Side-chain swaps in an antibody Fv against a ParE-like toxin

The target is a ParE-like toxin domain-containing protein from a type II bacterial toxin-antitoxin system: MRLLVTPTFARAVKKLHPRQKVELDEAVRIIAQDPGIGEAKVGDLAGVQVYKLRMANQLCLVAYRVMDADTVKLLMVGPHENFYRDLKRAES

The starting Fv, with its heavy chain (HC) and light chain (LC) each numbered sequentially, is: VH: QVQLVQSGAEVKKPGSSVKVSCKASGYTDDFYEISWVRQAPGQGLEWIGGIIVLFAVPNYNAKFQGRVTITVDKSTTTAYMELSSLRSEDTAVYFCARIDLIDDYGAMDVWGQGTTVTVSS VL: DIQMTQSPSSLSASVGDRVTITCKASQSISTALAWYQQKPGKAPKFLIYAASNLASGVPDRFSGSGSGTDFTLTISSLQPEDFATYFCQQGRSKPYTFGQGTKLEIK

Predicted starting complex, target first:
Amino acid sequence: MRLLVTPTFARAVKKLHPRQKVELDEAVRIIAQDPGIGEAKVGDLAGVQVYKLRMANQLCLVAYRVMDADTVKLLMVGPHENFYRDLKRAES
Amino acid sequence: QVQLVQSGAEVKKPGSSVKVSCKASGYTDDFYEISWVRQAPGQGLEWIGGIIVLFAVPNYNAKFQGRVTITVDKSTTTAYMELSSLRSEDTAVYFCARIDLIDDYGAMDVWGQGTTVTVSS
Amino acid sequence: DIQMTQSPSSLSASVGDRVTITCKASQSISTALAWYQQKPGKAPKFLIYAASNLASGVPDRFSGSGSGTDFTLTISSLQPEDFATYFCQQGRSKPYTFGQGTKLEIK
Repeated sequence: MRLLVTPTFARAVKKLHPRQKVELDEAVRIIAQDPGIGEAKVGDLAGVQVYKLRMANQLCLVAYRVMDADTVKLLMVGPHENFYRDLKRAES
Repeated sequence: QVQLVQSGAEVKKPGSSVKVSCKASGYTDDFYEISWVRQAPGQGLEWIGGIIVLFAVPNYNAKFQGRVTITVDKSTTTAYMELSSLRSEDTAVYFCARIDLIDDYGAMDVWGQGTTVTVSS
Repeated sequence: DIQMTQSPSSLSASVGDRVTITCKASQSISTALAWYQQKPGKAPKFLIYAASNLASGVPDRFSGSGSGTDFTLTISSLQPEDFATYFCQQGRSKPYTFGQGTKLEIK
């Protein structure tokens, strides 16, 4: 399995508290083992999948693409509020 | 600057194991993979395996599956490659190299200086 | 596994010559191709990624091209420091694989 990240994803992770990063690491491990686990999006975000997790008192989302059978690309992570608006801007 | 510094040369007997270290410096995050590549004398380059540092998840070339273990200690930013059941054909220079996970081309953009492993009876 | 085949295996050239080295993949790798330079006793040096992008600090006499299965490294005017062995590498799928190398020697 190849794992890729976007600059947007990397910047968001750099801002996380160490405890939040541990929670994110677990979510990414789950995604890598079962890339189909996320909710598939449609429309402007067709091909994007979204996984829900909790990080330190907040519902957060991880957006990703299954690029092929061996590759997952992590696109964005953050709080649920305004997430899809920000994701659409990053993906345009 | 990102640098990879490897442990020193090793002389080993057949049937033994070798563990090579690769310390990364100049990094502030975990968004890279450390790959291990070897080069036998006068030969080309052969990918052994790698580890995605963020999750400590190793991947191996099937040729080495069962004889190689790749690990990382995130607190020291050091990766390790252990090769067991050594044979004379394992005599090579062993390199670690970095793949940036932001780059979707799988390119090895930083290389360690290499560790010579000699397997002789 | 994706096999990478370089041509030629060795090449003799003079300072100032234009040199072309080719690399062929056994199946499409899109643009996931890197080039490295290696001198005796040294680690490989990163030259080119994504088939055509120069790594930081690499002189612009080096260029890369290609996509799919056929790729080319060109050195437009050889310098004394360019005599080395060159390797291509596919980064499209694991296991990552290298060409067998091209040794560029001074004539």

Every structure and binding outcome described here is computed, and none has been measured.

The first step is HC Ile52Ala in CDR-H2, where the isoleucine rests against target Leu3. The variant is predicted to bind far more tightly and becomes the parent, the design on which further swaps are made. Alanine still reaches Leu3, HC Val57 joins it there, and HC Phe55 gains target Phe9 and Leu74, although LC Arg92 loses a salt bridge to target Asp68. The smaller side chain probably lets the loop settle closer to this hydrophobic patch.

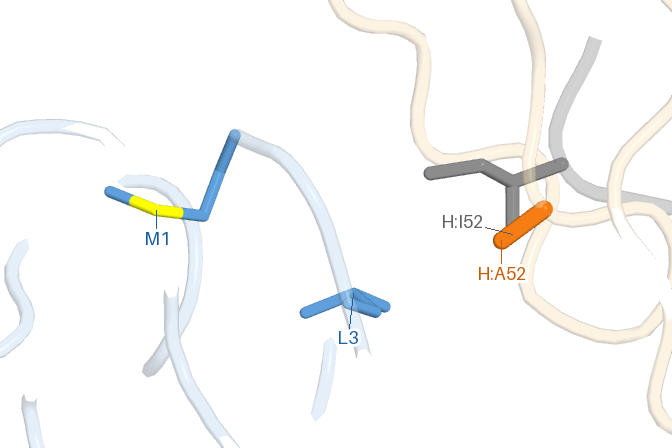
HC Ile52Ala, with the old side chain in gray, the new one in orange, and target Met1 and Leu3 in blue. Only one of the repeated predictions is pictured each time, with dashes for its possible hydrogen bonds; a bond that most other predictions lack is treated as absent in the text.

The next step pairs HC Phe31Tyr with LC Ser93Asp. The CDR-H1 phenylalanine lies against target Val5, Phe9, Ala10, Val13 and Lys14, while the CDR-L3 serine only grazes target Arg2 and Asp68. The calculation strongly disfavors the pair and gives no reliable placement for the complex. Burying a hydroxyl among nonpolar groups could be costly, as could bringing a carboxylate near Asp68, but the two effects cannot be separated.

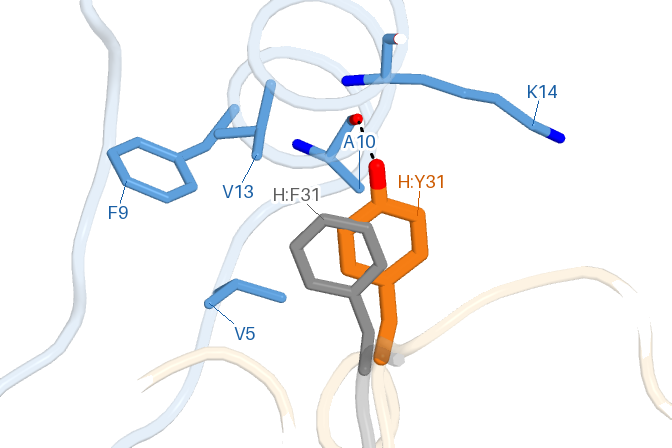
HC Phe31Tyr beside target Val5, Phe9, Ala10, Val13 and Lys14.

HC Pro58Leu replaces a CDR-H2 proline whose backbone hydrogen-bonds to that of target Met1. Computed binding goes down sharply. Leucine finds no lasting contact, and HC Ala52 and Phe55 both leave target Leu3, though a few contacts form elsewhere. Proline restricts the backbone, so it may hold the loop in the shape its neighbors need for packing.

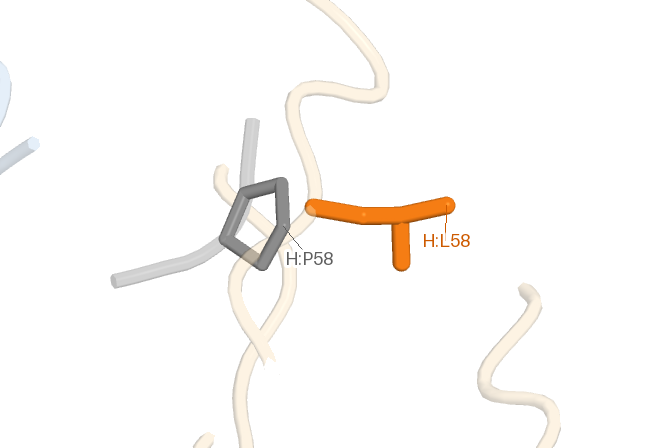
HC Pro58Leu, with no target residue near enough to be drawn.

LC Gly91Trp puts a large ring at a CDR-L3 position that just brushes target Arg2. The predicted effect is negative. Tryptophan makes a backbone hydrogen bond to Arg2, but LC Arg92 loses its own, and HC Phe31 parts from target Phe9. The ring adds no packing, and its bulk may nudge the binder out of position.

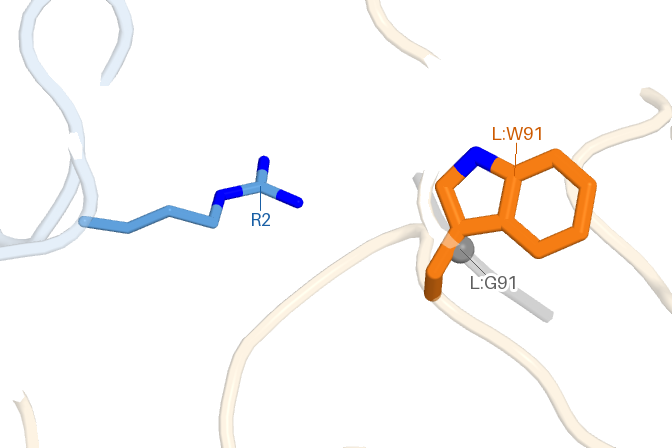
LC Gly91Trp next to target Arg2.

HC Phe31Leu and HC Leu101Ile come together. Phe31 covers target Val5 and the helix from Phe9 to Lys14, and Leu101 in CDR-H3 pairs its backbone with that of Val5. This variant is predicted to bind more weakly. Ile101 keeps the hydrogen bond and adds packing on Val5, but Leu31 retains only target Ala10. The loss of the broad aromatic face is a plausible cause, though this step alone cannot assign blame.

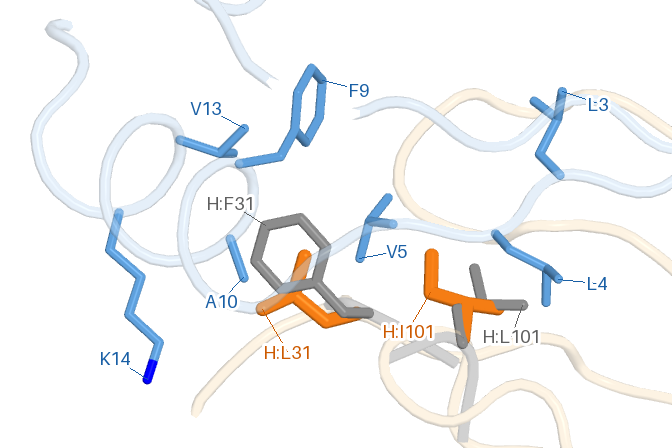
HC Phe31Leu and Leu101Ile with target residues including Val5, Phe9, Ala10, Val13 and Lys14.

HC Phe55Val alters a CDR-H2 residue that touches target Leu3, Phe9, Asp25, Val28 and Leu74 and has a backbone hydrogen bond to target Arg29. The modelled interface deteriorates badly. Valine keeps only Leu3 and Val28, and HC Ala52 and Val57 lose their hold on Leu3. The ring bridges target helices and strands, a span that valine seems too short to cover.

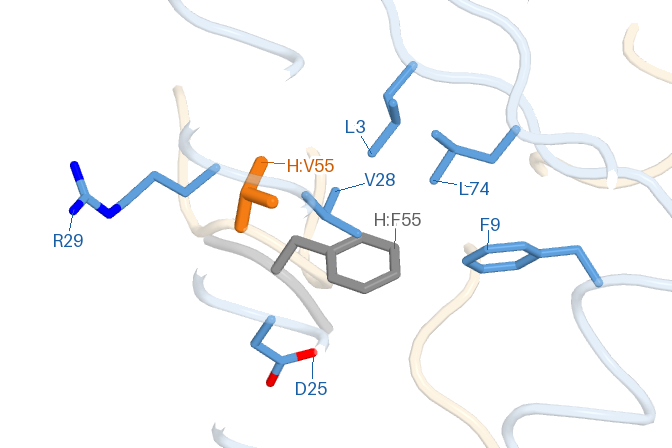
HC Phe55Val among target Leu3, Phe9, Asp25, Val28, Arg29 and Leu74.

In CDR-H3, HC Ile102Leu reshapes a side chain that sits on target Val5, Pro7 and Ala10. The calculation favors the swap, and it joins Ala52 in the parent. Leucine gives up Ala10 and lies along target Val5, Thr6 and Pro7. Since size and hydrophobicity hardly change, moving the branch point away from the backbone probably gives a better fit to the end of this strand.

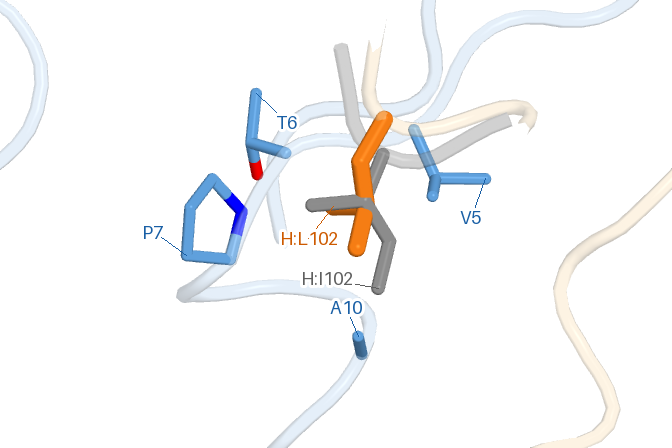
HC Ile102Leu against target Val5, Thr6, Pro7 and Ala10.

HC Asp104Glu lengthens an acidic CDR-H3 residue that has a backbone hydrogen bond to target Arg2. Computed binding is about the same, so the parent keeps aspartate. Glutamate preserves the bond, touches target Leu4 and forms a salt bridge with target Lys73, while HC Leu102 loses target Thr6. The new ion pair may do little more than repay the cost of desolvating and ordering a longer side chain.

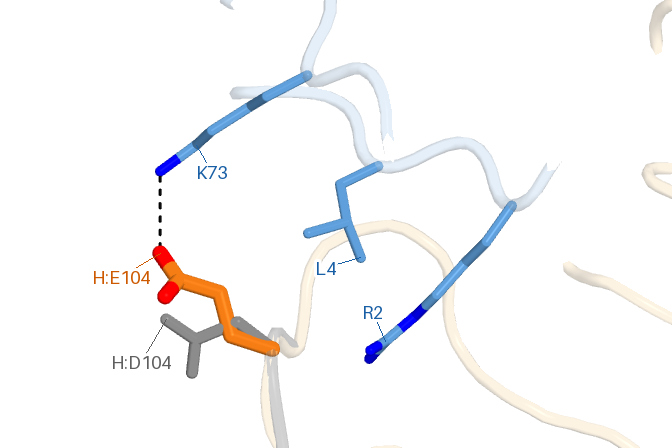
HC Asp104Glu with target Arg2, Leu4 and Lys73.

LC Tyr96Asp exchanges a CDR-L3 tyrosine that both leans on target Arg2 and hydrogen-bonds to it. Predicted binding weakens. Despite its complementary charge, aspartate makes no consistent contact with the target, and the positively charged LC Lys94 now lies against Arg2. The tyrosine apparently offers a reach and a flat surface that a short carboxylate cannot replace.

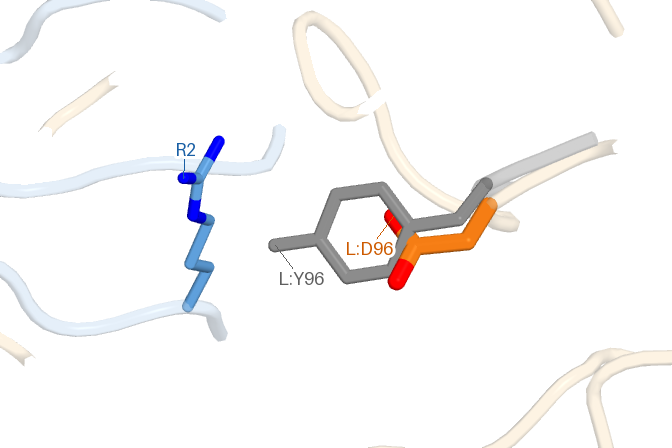
LC Tyr96Asp near target Arg2.

HC Phe55Leu tries a larger aliphatic residue than valine in place of the ring, which in this parent touches target Leu24 as well as its earlier partners. The predicted effect is strongly negative. The docking is too uncertain for new contacts to be read. Hydrophobicity alone seems insufficient here, and the size and flatness of phenylalanine probably matter.

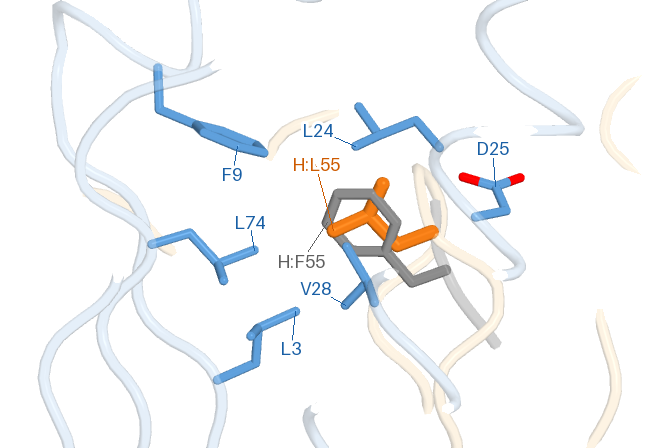
HC Phe55Leu with target Leu3, Phe9, Leu24, Asp25, Val28 and Leu74.

The following step combines HC Ala56Glu with HC Leu101Arg. The CDR-H2 alanine skims target Arg29, and the leucine makes its backbone hydrogen bond with target Val5. Computed binding falls steeply. Neither new residue stays in touch with the target, and the bond between HC Pro58 and target Met1 also disappears. Long charged side chains may be hard to fit beside this largely nonpolar surface, but either swap could be responsible.

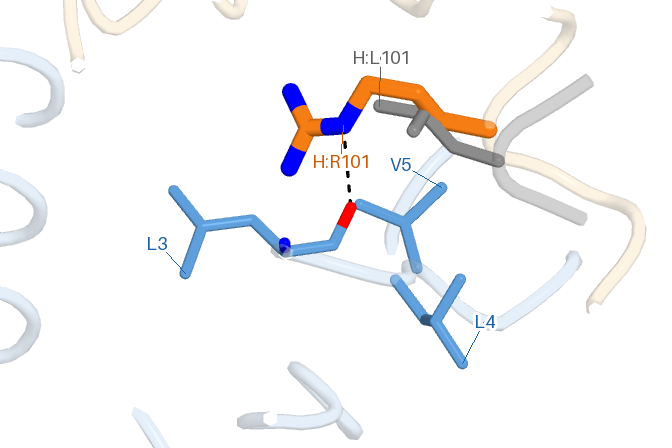
HC Leu101Arg beside target Leu3, Leu4 and Val5.

LC Arg92Glu reverses the charge of a CDR-L3 residue with a backbone hydrogen bond to target Arg2. The variant is predicted to bind much more weakly. The bond is gone, leaving only a glancing contact. An acid might look like a natural partner for Arg2, but target Asp68 and Asp70 also border this loop and may repel it.

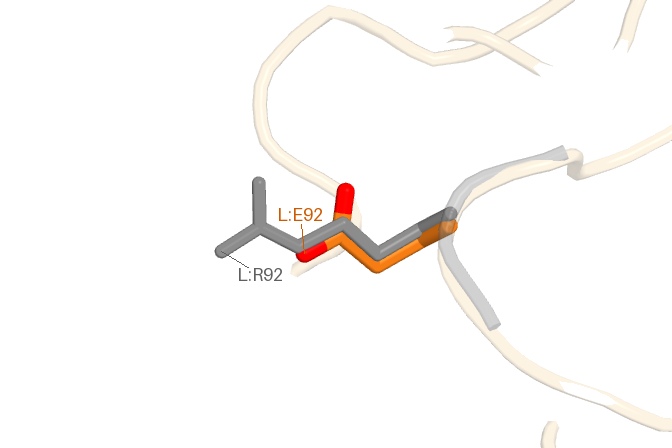
LC Arg92Glu, with no target residue within drawing range.

HC Phe55Ile places a beta-branched side chain where the ring meets target Leu3, Phe9, Leu24, Asp25, Val28 and Leu74. It is heavily disfavored by the calculation. Isoleucine keeps the backbone hydrogen bond to target Arg29 but packs only against Leu3 and Val28. As with valine, HC Ala52 and Val57 come away from Leu3, suggesting that the ring anchors the surrounding loop.

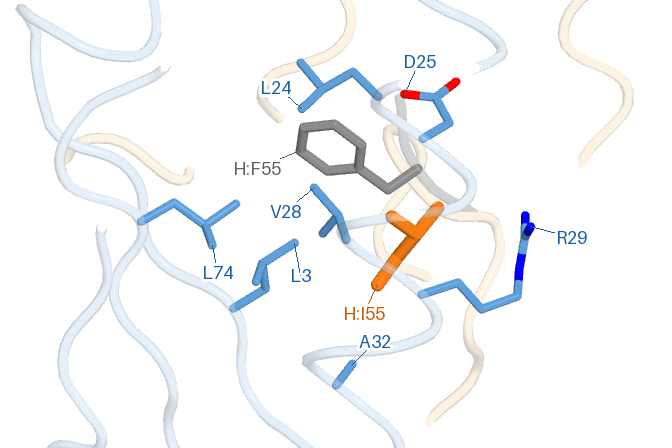
HC Phe55Ile with target residues including Leu3, Leu24, Val28, Arg29 and Leu74.

Next come HC Leu54Ala and LC Lys94Leu. The CDR-H2 leucine has only marginal contact with target Val13 and Asp25, and the CDR-L3 lysine rests on target Asp70. The modelled interface improves, and both swaps pass into the parent. Ala54 makes a backbone hydrogen bond to target Lys21, and Leu94 touches target Arg2 as well as Asp70, although HC Phe55 lets go of target Leu24 and Arg29. Trimming an underused side chain may help, as may removing a positive charge near Arg2, but neither swap is tested alone.

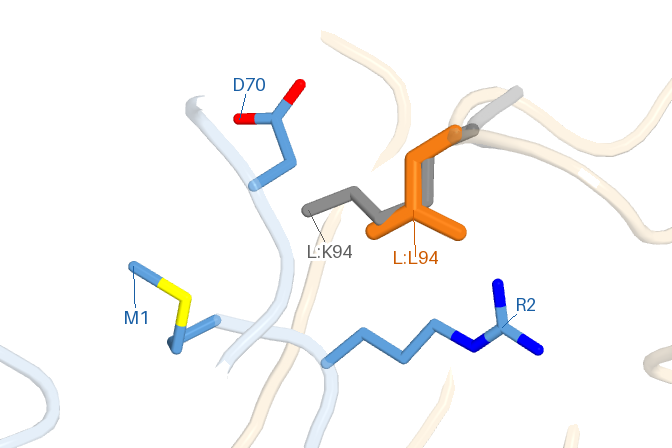
LC Lys94Leu beside target Met1, Arg2 and Asp70.

HC Leu101Ile now appears by itself, in a parent whose leucine both packs against target Val5 and pairs with its backbone. The predicted effect is neutral, and leucine stays. Isoleucine makes the same contacts, as might be expected where much of the interaction runs through the main chain. This points to HC Phe31Leu as the likelier liability in the earlier pair, although the parent has changed since then.

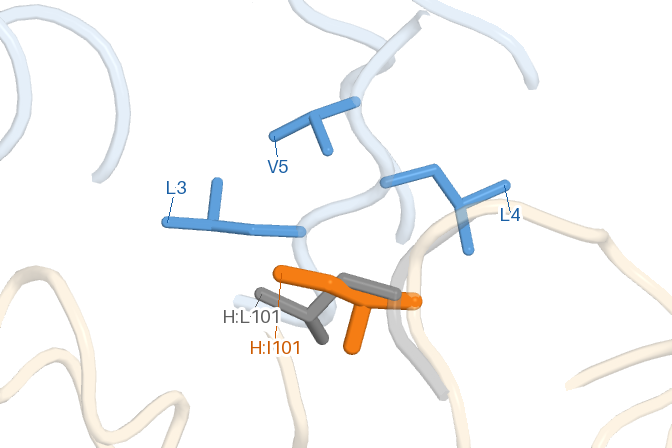
HC Leu101Ile along target Leu3, Leu4 and Val5.

HC Phe55Leu is then combined with HC Gly106Tyr. The phenylalanine now contacts target Leu3, Phe9, Val28 and Leu74, while the CDR-H3 glycine scarcely reaches target Arg2. Computed binding drops a long way. Tyr106 adds packing on target Arg2 and Leu4, but Leu55 loses Phe9 and Leu74, and HC Ala52 and Ala54 lose their contacts too. Given its earlier result alone, Phe55Leu probably accounts for the drop, and the tyrosine does not make up for it.

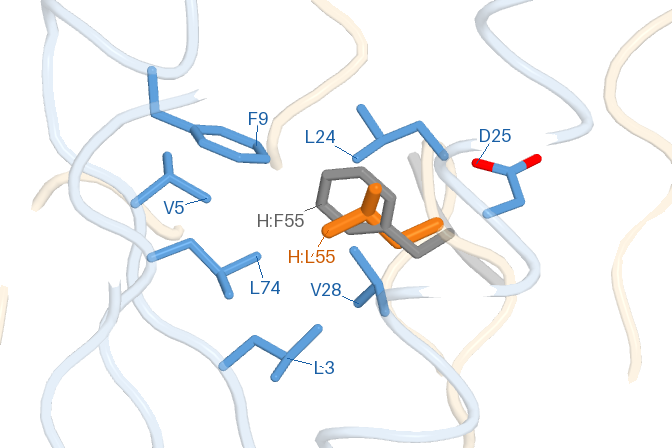
HC Phe55Leu with target residues including Leu3, Val5, Phe9, Val28 and Leu74.

HC Phe55Asn brings a small amide to the site lined by target Leu3, Phe9, Val28 and Leu74. The variant is predicted to bind far more weakly. No dependable arrangement of the complex emerges. Asparagine would probably leave the site underfilled, and would shed water from its polar groups with few hydrogen-bond partners in return.

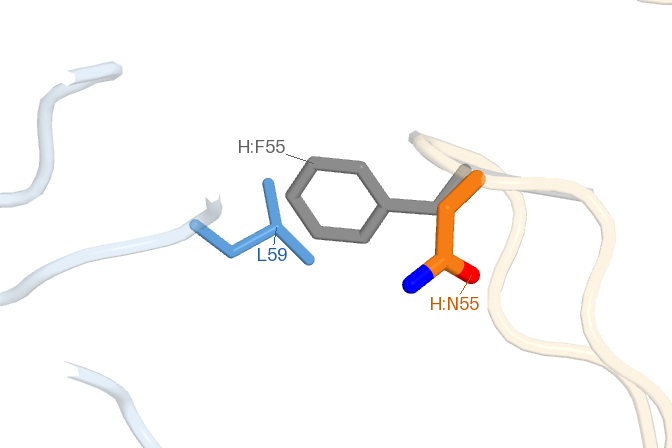
HC Phe55Asn with target Leu59, showing the old binder laid onto the new pose.

HC Asp103Thr removes a charge from a CDR-H3 position lying at the fringe of target Arg2 and Leu4. Computed binding is essentially unchanged, and the swap is not kept. Threonine only brushes Leu4, while HC Leu102 gains target Thr6 and HC Leu101 loses its packing on target Val5. The side chain seems too peripheral for this change to matter.

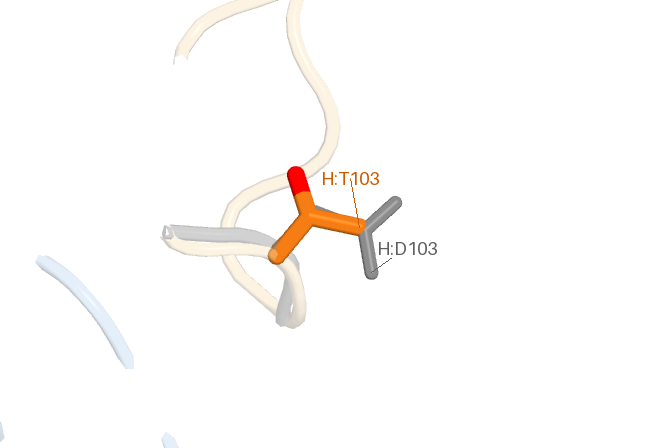
HC Asp103Thr, with no target residue close enough to appear.

The best design of the series carries HC Ile52Ala, Leu54Ala and Ile102Leu with LC Lys94Leu, and is predicted to bind far more tightly than the start. Its sequence is: VH: QVQLVQSGAEVKKPGSSVKVSCKASGYTDDFYEISWVRQAPGQGLEWIGGIAVAFAVPNYNAKFQGRVTITVDKSTTTAYMELSSLRSEDTAVYFCARIDLLDDYGAMDVWGQGTTVTVSS VL: DIQMTQSPSSLSASVGDRVTITCKASQSISTALAWYQQKPGKAPKFLIYAASNLASGVPDRFSGSGSGTDFTLTISSLQPEDFATYFCQQGRSLPYTFGQGTKLEIK

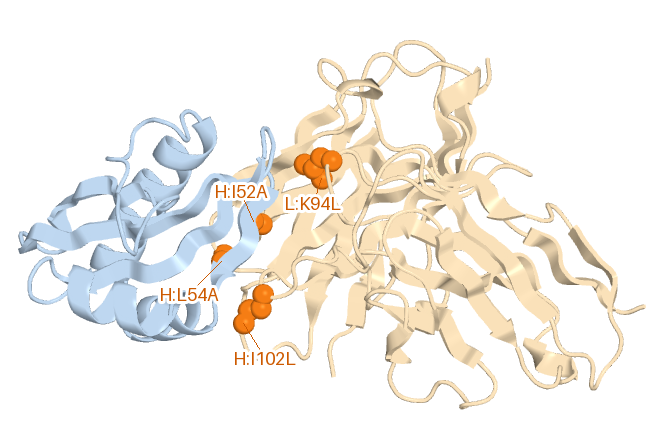
The whole final complex, with the target in pale blue, the binder in pale orange, and side chains that differ from the start as orange spheres.

Against this target, the predictions favor two phenylalanine anchors. HC Phe55 fills the patch formed by target Leu3, Phe9, Val28 and Leu74, where valine, leucine, isoleucine and asparagine are all strongly disfavored. HC Phe31 covers target Val5, Ala10, Val13 and Lys14, though the evidence for keeping it comes from paired swaps. Around Phe55, the calculation prefers a small residue at HC 52 and proline at HC 58. Along target Val5 to Pro7, it accepts leucine or isoleucine at HC 101, with the backbone pairing intact, and prefers leucine at HC 102. The swaps tried at HC 103 and 104 make little predicted difference.

Near target Arg2, the predictions favor glycine at LC 91, arginine at LC 92 and tyrosine at LC 96, and they favor leucine at LC 94 when it comes with alanine at HC 54. They argue against acids at LC 92 or 96, a bulky ring at LC 91, and adding charges at HC 56 and 101 together. Above all, they favor keeping the HC Phe55 ring and giving its loop room to lie close to the target.